Changes to a minibinder against a molybdopterin synthase sulfur carrier subunit

The target is the molybdopterin synthase sulfur carrier subunit from Chaetothyriales.

Target sequence: MSTTPQAVSASNASQDAKGDAPPQGLSSSTSTTGAADKQGTFTLLLFASASTVANNTDSLTLEAPMTLKQLFEMLEEKFPGMKRKVLRSAAVTVNLEYVDFEVGEDGGVVELDDVQGDGKVWLRAGDEVAVVPPVSSG

Starting binder sequence: SSSIKEKIEALIEMLTILFRAIRAAKRKKEEGGGDEDVEILLKILKDIAKDLLEQLIEAHREMKKQSN

Modelled complex:
């Protein structure tokens, strides 16, 4: 009579409780190492229809350096339709400064501001680029 | 919709007008038709646009905090 709570034979005393942090080899990712800063990156902000065409992406961190033309080609490759639906009518700024350009019906990109004398608009590490399409972009 | 979304839309509307004006003034200056008044106007428009763009970016950050 009596139901004795029977613990199984347990060789569970092999664990120590040395308060080590959990061993997570994966936590060495992302958290804010400085590695991305060494290669240099810039930030791209996408507003309104630019975000919509980019699958609701409103910001990207991209490797510097590149030209504005190269950025537009990358955006079209990653988000088909970006040139025609957005970049042909959008304003673009670099570090809060308006940048002049044209995107033709054929998708050709012409950089119209000669910032460094080579006919190109260079985007460099630490730059902040914004794509601001017009409000009637519905 | 939230009032910050409406603020973002209003800022984009104002910036669209300013960017069009800035582009027109830059093109006129480059064609050699720019005079001192065009230069002054361009500086004023760019200063206003910088202020509005800063407000747009801040409003966008605030909207993201609300939506997580």
């Amino acid at each position: 009579m009596s139901t004795t709570p029977q613990a199984v034979s347990a060789s569970n005393a092999s664990q120590d409780a040395k308060g080590d942090a959990p061993p997570q080899g994966l936590s060495s990712s992302t958290s804010t190492t400085g590695a991305a800063d060494k290669q240099g990156t810039f930030t791209l902000l996408l507003f309104a229809s630019a975000s919509t065409v980019a699958n609701n992406t409103d910001s990207l961190t991209l490797e510097a350096p590149m030209t504005l033309k190269q950025l537009f080609e990358m955006l079209e490759e990653k988000f088909p339709g970006m040139k025609r639906k957005v970049l042909r009518s959008a304003a673009v700024t670099v570090n809060l400064e308006y940048v002049d350009f044209e995107v033709g019906e054929d998708g050709g990109v012409v950089e119209l501001d000669d910032v460094q004398g080579d006919g190109k608009v260079w985007l460099r590490a630490g730059d902040e680029v914004a794509v601001v399409p017009p409000v009637s972009s519905g | 919709s939230s009032s910050i979304k409406e603020k973002i839309e209003a800022l984009i509307e104002m910036l669209t007008i300013l960017f069009r004006a800035i582009r027109a003034a830059k093109r006129k200056k480059e064609e050699g038709g720019g005079d001192e008044d065009v230069e002054i106007l361009l500086k004023i428009l760019k200063d206003i646009a910088k202020d509005l763009l800063e407000q747009l970016i801040e409003a966008h950050r605030e909207m993201k905090k609300q939506s997580n």

Every structure and outcome described here reflects how a prediction model sees the interface, and none is a laboratory measurement.

The first step applies Ile12Ser/Glu13Lys/Lys50Phe/His60Trp to the starting binder, the initial parent. On the target, Ile12 contacts Val132 and Val135, Glu13 meets Val135, Lys50 meets Leu96 and Glu97, and His60 meets Phe47 and Asp58. Predicted binding is essentially unchanged, so the parent stays. Ser12 loses target Val132 while Trp60 gains target Leu45, and such effects may cancel.

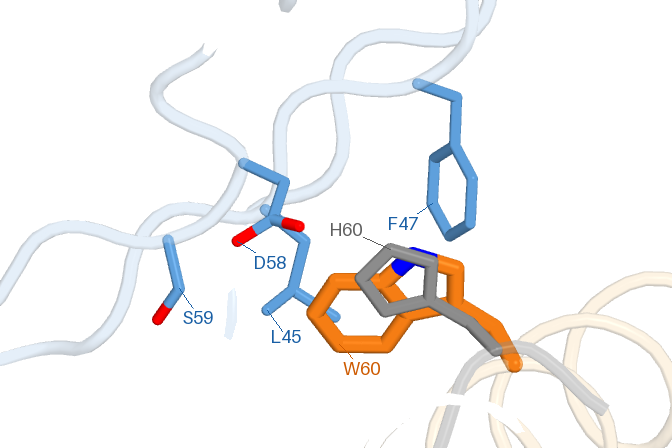
His60Trp beside target Leu45, Phe47 and Asp58, with the old side chain gray, the new one orange and target residues blue. In every panel, a dashed line is a polar contact in that particular model; a bond that most other predictions lack is treated as absent in the text.

Thr16Val/Leu56Phe alters residues resting on target Pro134 and Phe47, respectively. The variant comes out far behind in the prediction. The model cannot place it reliably, so the lost hydroxyl and the added bulk are only candidate causes.

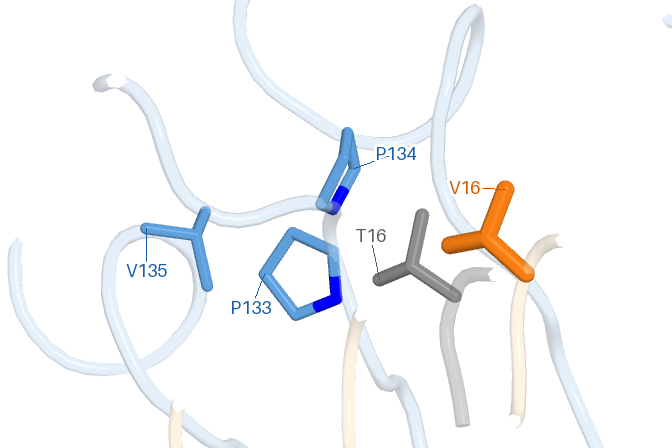
Thr16Val with target Pro133, Pro134 and Val135.

In Thr16Leu/Arg23Tyr, the same threonine changes along with an arginine that lies against target Tyr98 and pairs with Glu102. Predicted binding is greatly reduced. Leu16 still meets target Pro134, but Tyr23 trades the arginine's contacts for target Asp100, and binder Ile22 and Lys26 leave target Tyr98. Losing a positive charge beside acidic residues plausibly contributes.

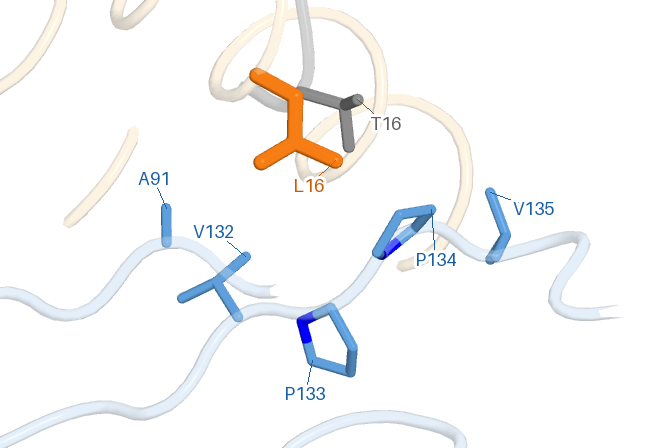
Thr16Leu with target Val132, Pro134 and Val135.

Next comes Phe19Lys/His60Asn. Binder Phe19 sits among target Ala91, Thr93, Tyr98 and Val132, and His60 hydrogen-bonds to target Asp58. The pair is expected to hurt. Lys19 retains only target Ala91 and Tyr98, and Asn60 only Phe47. A flexible, charged chain probably covers this largely nonpolar patch less well than a ring.

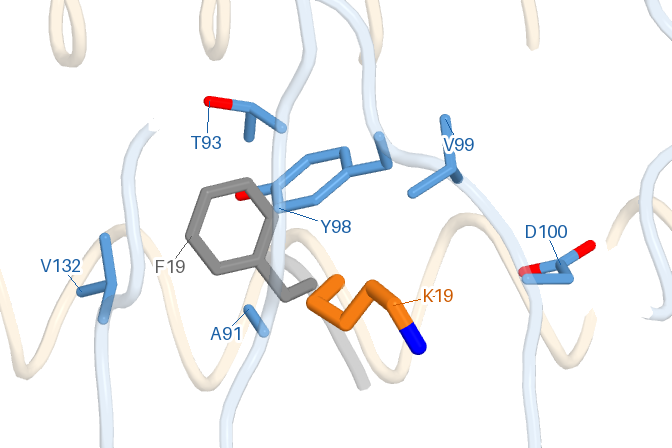
Phe19Lys with target Ala91, Thr93, Tyr98 and Val132.

Arg23Leu/His60Phe replaces the partners of target Tyr98 and Glu102 and of target Phe47 and Asp58. By the model, this variant is much less likely to bind. Leu23 has no lasting contact, and binder Arg27 loses its salt bridges. Phe60 packs much as Trp60 did in the first step, which casts suspicion on position 23.

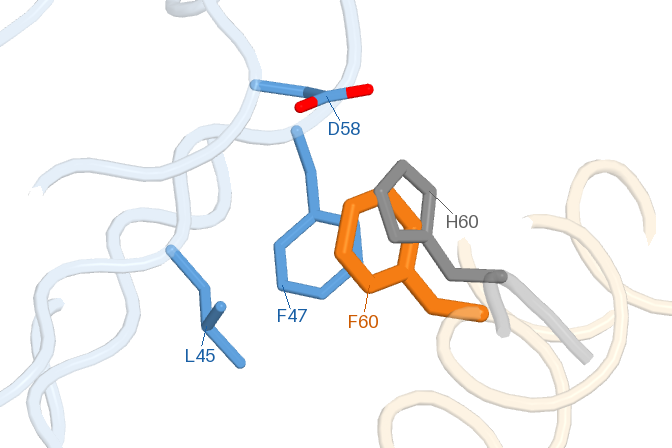
His60Phe with target Leu45, Phe47 and Asp58.

With Arg27Phe/Lys46Met, the residues changed are an arginine salt-bridged to target Asp100 and Glu102 and a lysine that grazes target Glu97. Predicted binding is reduced. Neither new side chain engages the target, and the lost charge pairing seems to outweigh contacts gained elsewhere.

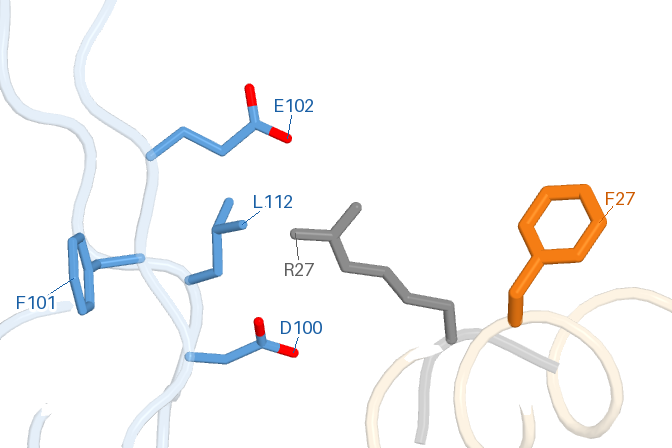
Arg27Phe with target Asp100, Phe101 and Glu102.

Phe19Leu/Arg23Lys/Glu30Gln/Leu56Arg changes the phenylalanine and arginine on target Tyr98, a glutamate near the like-charged target Asp113, and the leucine on target Phe47. The design falls far behind in the prediction. No dependable complex emerges, so any benefit from easing charge repulsion cannot be seen.

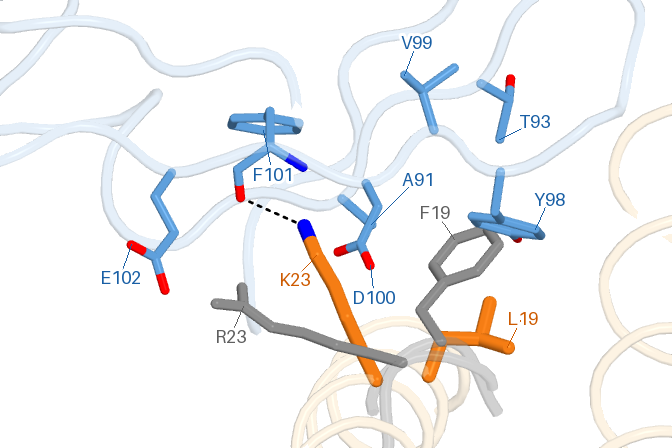
Phe19Leu/Arg23Lys with target Ala91, Thr93, Tyr98 and Glu102.

The following step is Glu13Arg/Phe19Tyr/Lys50Ala/Glu54Met. In the parent, Glu13 touches target Val135, Phe19 covers the patch around target Thr93, and Lys50 and Glu54 lean on target Leu96. These changes are expected to hurt badly. Tyr19 loses target Thr93, and Ala50 gives up the salt bridge to target Glu97 and most of its packing. Either loss could matter.

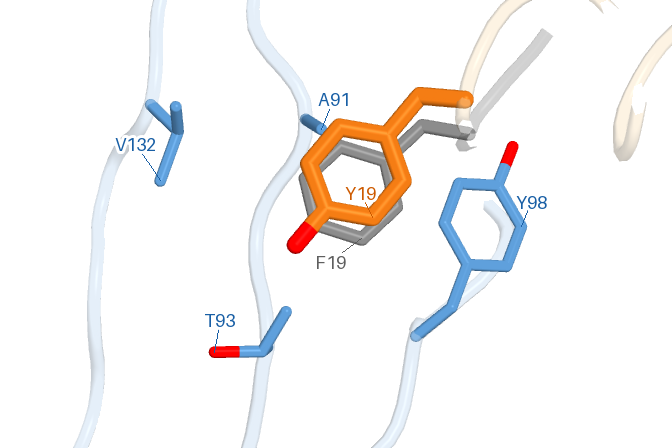
Phe19Tyr with target Ala91, Thr93, Tyr98 and Val132.

Glu13Asp/Leu56Arg revisits the neighbors of target Val135 and Phe47. Predicted binding is sharply reduced, and the binder's placement becomes uncertain. Since phenylalanine and arginine at position 56 both accompany this result, the site may have little room for anything larger than leucine.

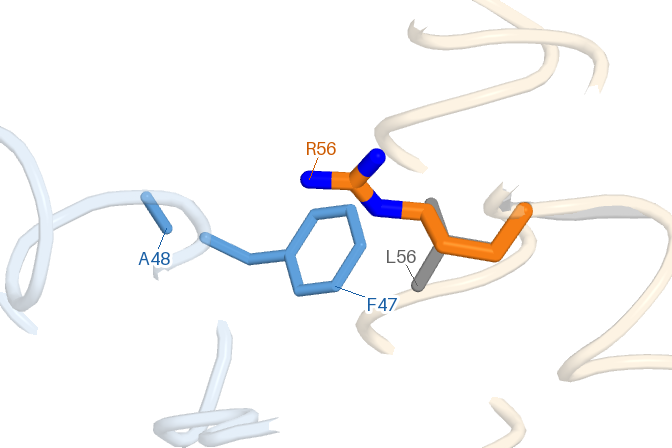
Leu56Arg laid onto the parent's pose, with target Phe47 and Ala48.

Lys46Gln/Lys50Arg/Glu54Arg/Arg61Tyr lies wholly on the binder's second helix. Lys50 and Glu54 contact target Leu96, Lys50 also pairs with target Glu97, and Lys46 and Arg61 only brush target Glu97 and Glu128, respectively. Predicted binding is improved, and this variant becomes the parent. Arg50 stays on target Leu96, Arg54 skims it, Gln46 makes no regular contact, and Tyr61 lightly meets target Thr43, Leu45 and Glu128. These modest contacts do not explain the gain.

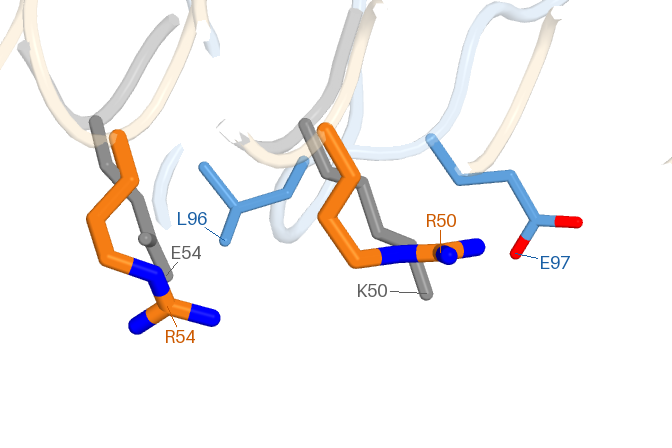
Lys50Arg/Glu54Arg with target Leu96 and Glu97.

Arg27Ala/Tyr61Trp then replaces that tyrosine and the arginine paired with target Asp100 and Glu102. The model finds the result less likely to bind. Trp61 settles on target Leu45, but Ala27 cannot form salt bridges, again suggesting that charge at this position is useful.

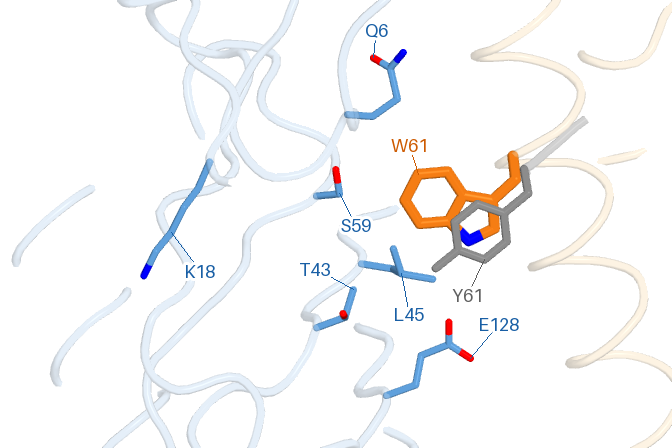
Tyr61Trp with target Thr43, Leu45 and Glu128.

Ile12Leu/Leu53Ala changes an isoleucine on target Val132 and Val135 and a leucine on target Thr93 and Leu96. The variant comes out ahead in the prediction and is carried forward as the parent. Leu12 reaches target Phe47 while keeping Val135, whereas Ala53 hardly reaches target Leu96. Binder Thr16 and Arg23 gain hydrogen bonds to the target backbone at Val135 and Phe101, though Arg23 leaves target Tyr98 and Asp100. The smaller alanine may let the helices settle differently, but neither change is tested alone.

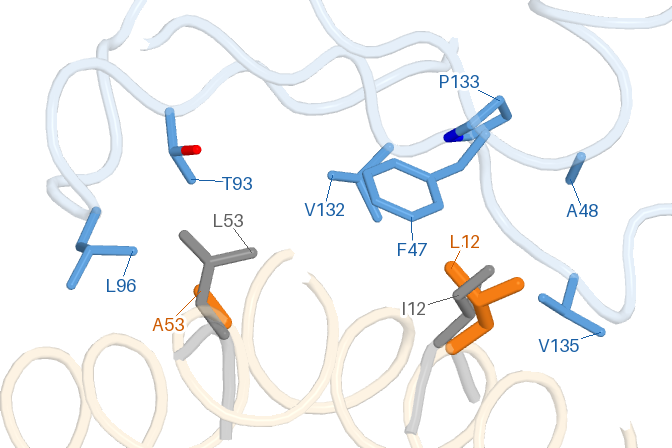
Ile12Leu/Leu53Ala with target Phe47, Thr93, Leu96 and Val135.

The next combination is Ile22Phe/Arg50Gln/Leu56Phe/Ile57Val. On the target, Ile22 touches Tyr98, Arg50 now meets both Leu96 and Glu97, Leu56 meets Phe47 and Val132, and Ile57 meets Leu45 and Glu128. Predicted binding drops steeply. There is no trustworthy arrangement to inspect, as with every earlier replacement of Leu56.

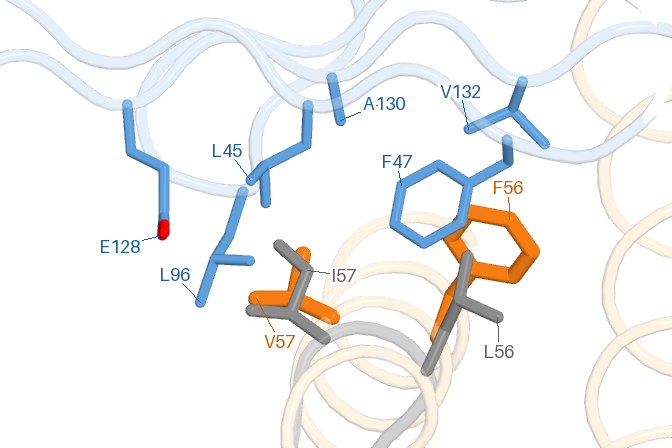
Leu56Phe/Ile57Val with target Leu45, Phe47, Glu128 and Val132.

Ala21Gly/Leu52Lys concerns helical positions without persistent target contacts. Predicted binding is about the same, and the parent is retained. The new residues also stay off the interface, which probably accounts for the tolerance.

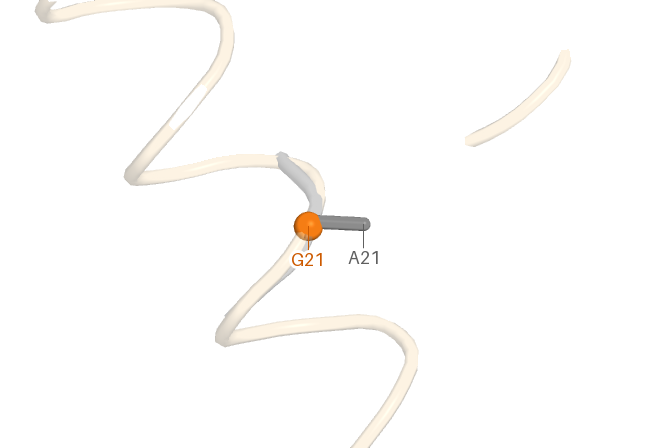
Ala21Gly, with no target residue near enough to draw.

Gly33Thr/Glu36Lys changes the binder's loop and second helix, again at residues that do not engage the target. The prediction puts this variant level with the parent, which is kept. Neither replacement picks up a contact.

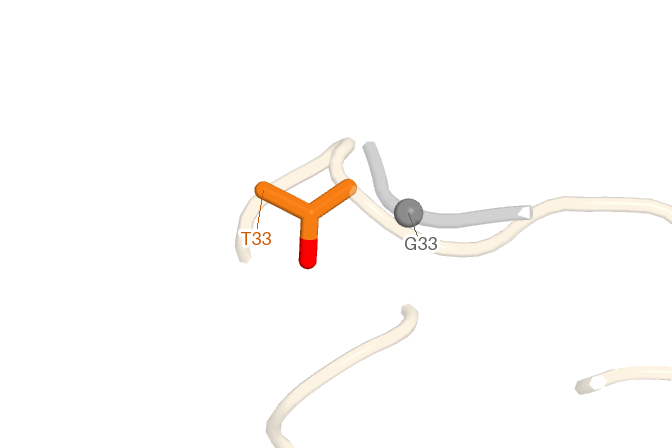
Gly33Thr, with no target residue within drawing range.

In Leu12Arg/Phe19Ile/Arg23Trp/Lys64Arg, the original leucine and phenylalanine cover the target surface that includes Phe47 and Val132, Arg23 bonds to target Phe101, and Lys64 engages target Asp58 and Ser59. The variant is far less likely to bind, by the model. Its position is unresolved, though a charge at position 12 and the loss of the Phe19 ring could both disturb nonpolar packing.

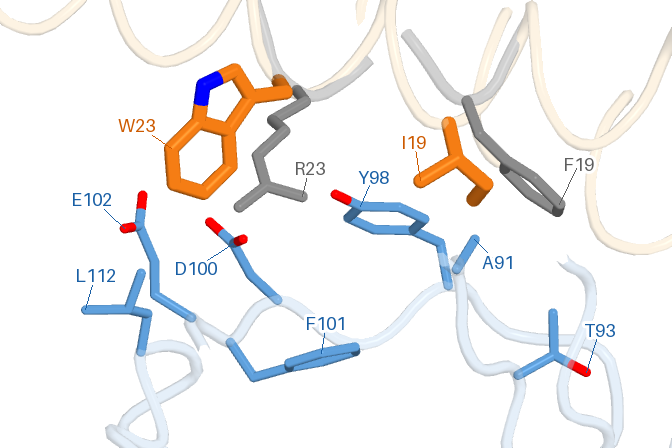
Phe19Ile/Arg23Trp laid onto the parent's pose, with target Thr93, Tyr98, Asp100 and Phe101.

Leu12Ile/Arg50Phe changes the leucine on target Phe47 and Val135 and the arginine salt-bridged to target Glu97. It comes out behind in the prediction. Ile12 keeps those contacts and adds target Val132, while Phe50 lies on target Leu96 and Glu97 without a salt bridge, and binder Thr16 loses its hydrogen bond. Extra packing apparently fails to repay the polar losses.

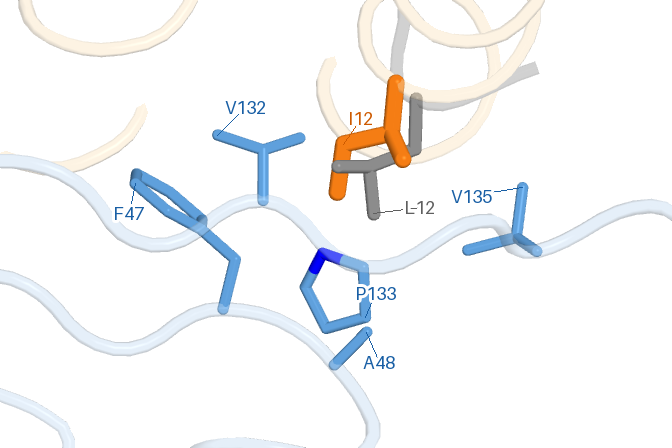
Leu12Ile with target Phe47, Val132 and Val135.

The best design overall therefore carries Ile12Leu/Lys46Gln/Lys50Arg/Leu53Ala/Glu54Arg/Arg61Tyr. Its predicted binding is greatly improved over the start, and its interface is modelled with confidence.

Final binder sequence: SSSIKEKIEALLEMLTILFRAIRAAKRKKEEGGGDEDVEILLKILQDIARDLARQLIEAHYEMKKQSN

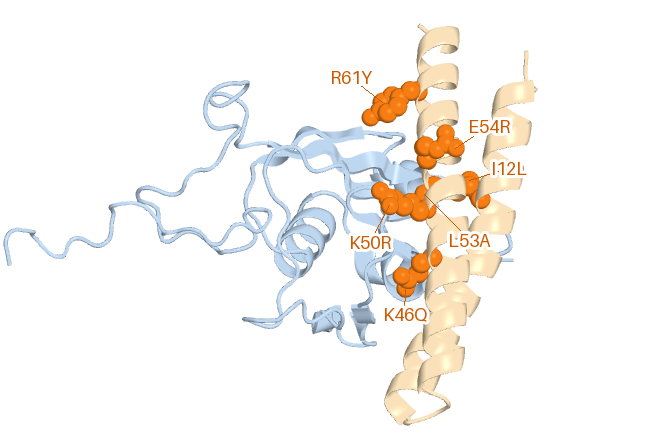
The whole final complex, with the target pale blue, the binder pale orange and side chains that differ from the start as orange spheres.

The predictions favor a binder with a closely fitted nonpolar center: Phe19 on target Ala91, Thr93, Tyr98 and Val132, and leucines at 12 and 56 against target Phe47. Beside it they favor the small, polar Thr16, which can hydrogen-bond to the backbone of target Val135. Leu12 is favored together with a small alanine at 53. Every variant replacing Thr16, Phe19 or Leu56 falls behind, although each also carries other changes.

Around this center, the predictions favor positive side chains facing the target's acidic surface: Arg23 at the backbone of target Phe101, Arg27 at target Asp100 and Glu102, and Arg50 at target Glu97. The best design also keeps Lys26 and Lys64 paired with target Asp113 and Asp58, and sets Ile57, His60 and Tyr61 on target Leu45, though their separate contributions are unknown. Binder positions 21, 33, 36 and 52 tolerate the changes tried. The changes to avoid, by the model, are enlarging Leu56, putting charge into the nonpolar center, and exchanging the arginines at 23 and 27 for nonpolar or aromatic residues.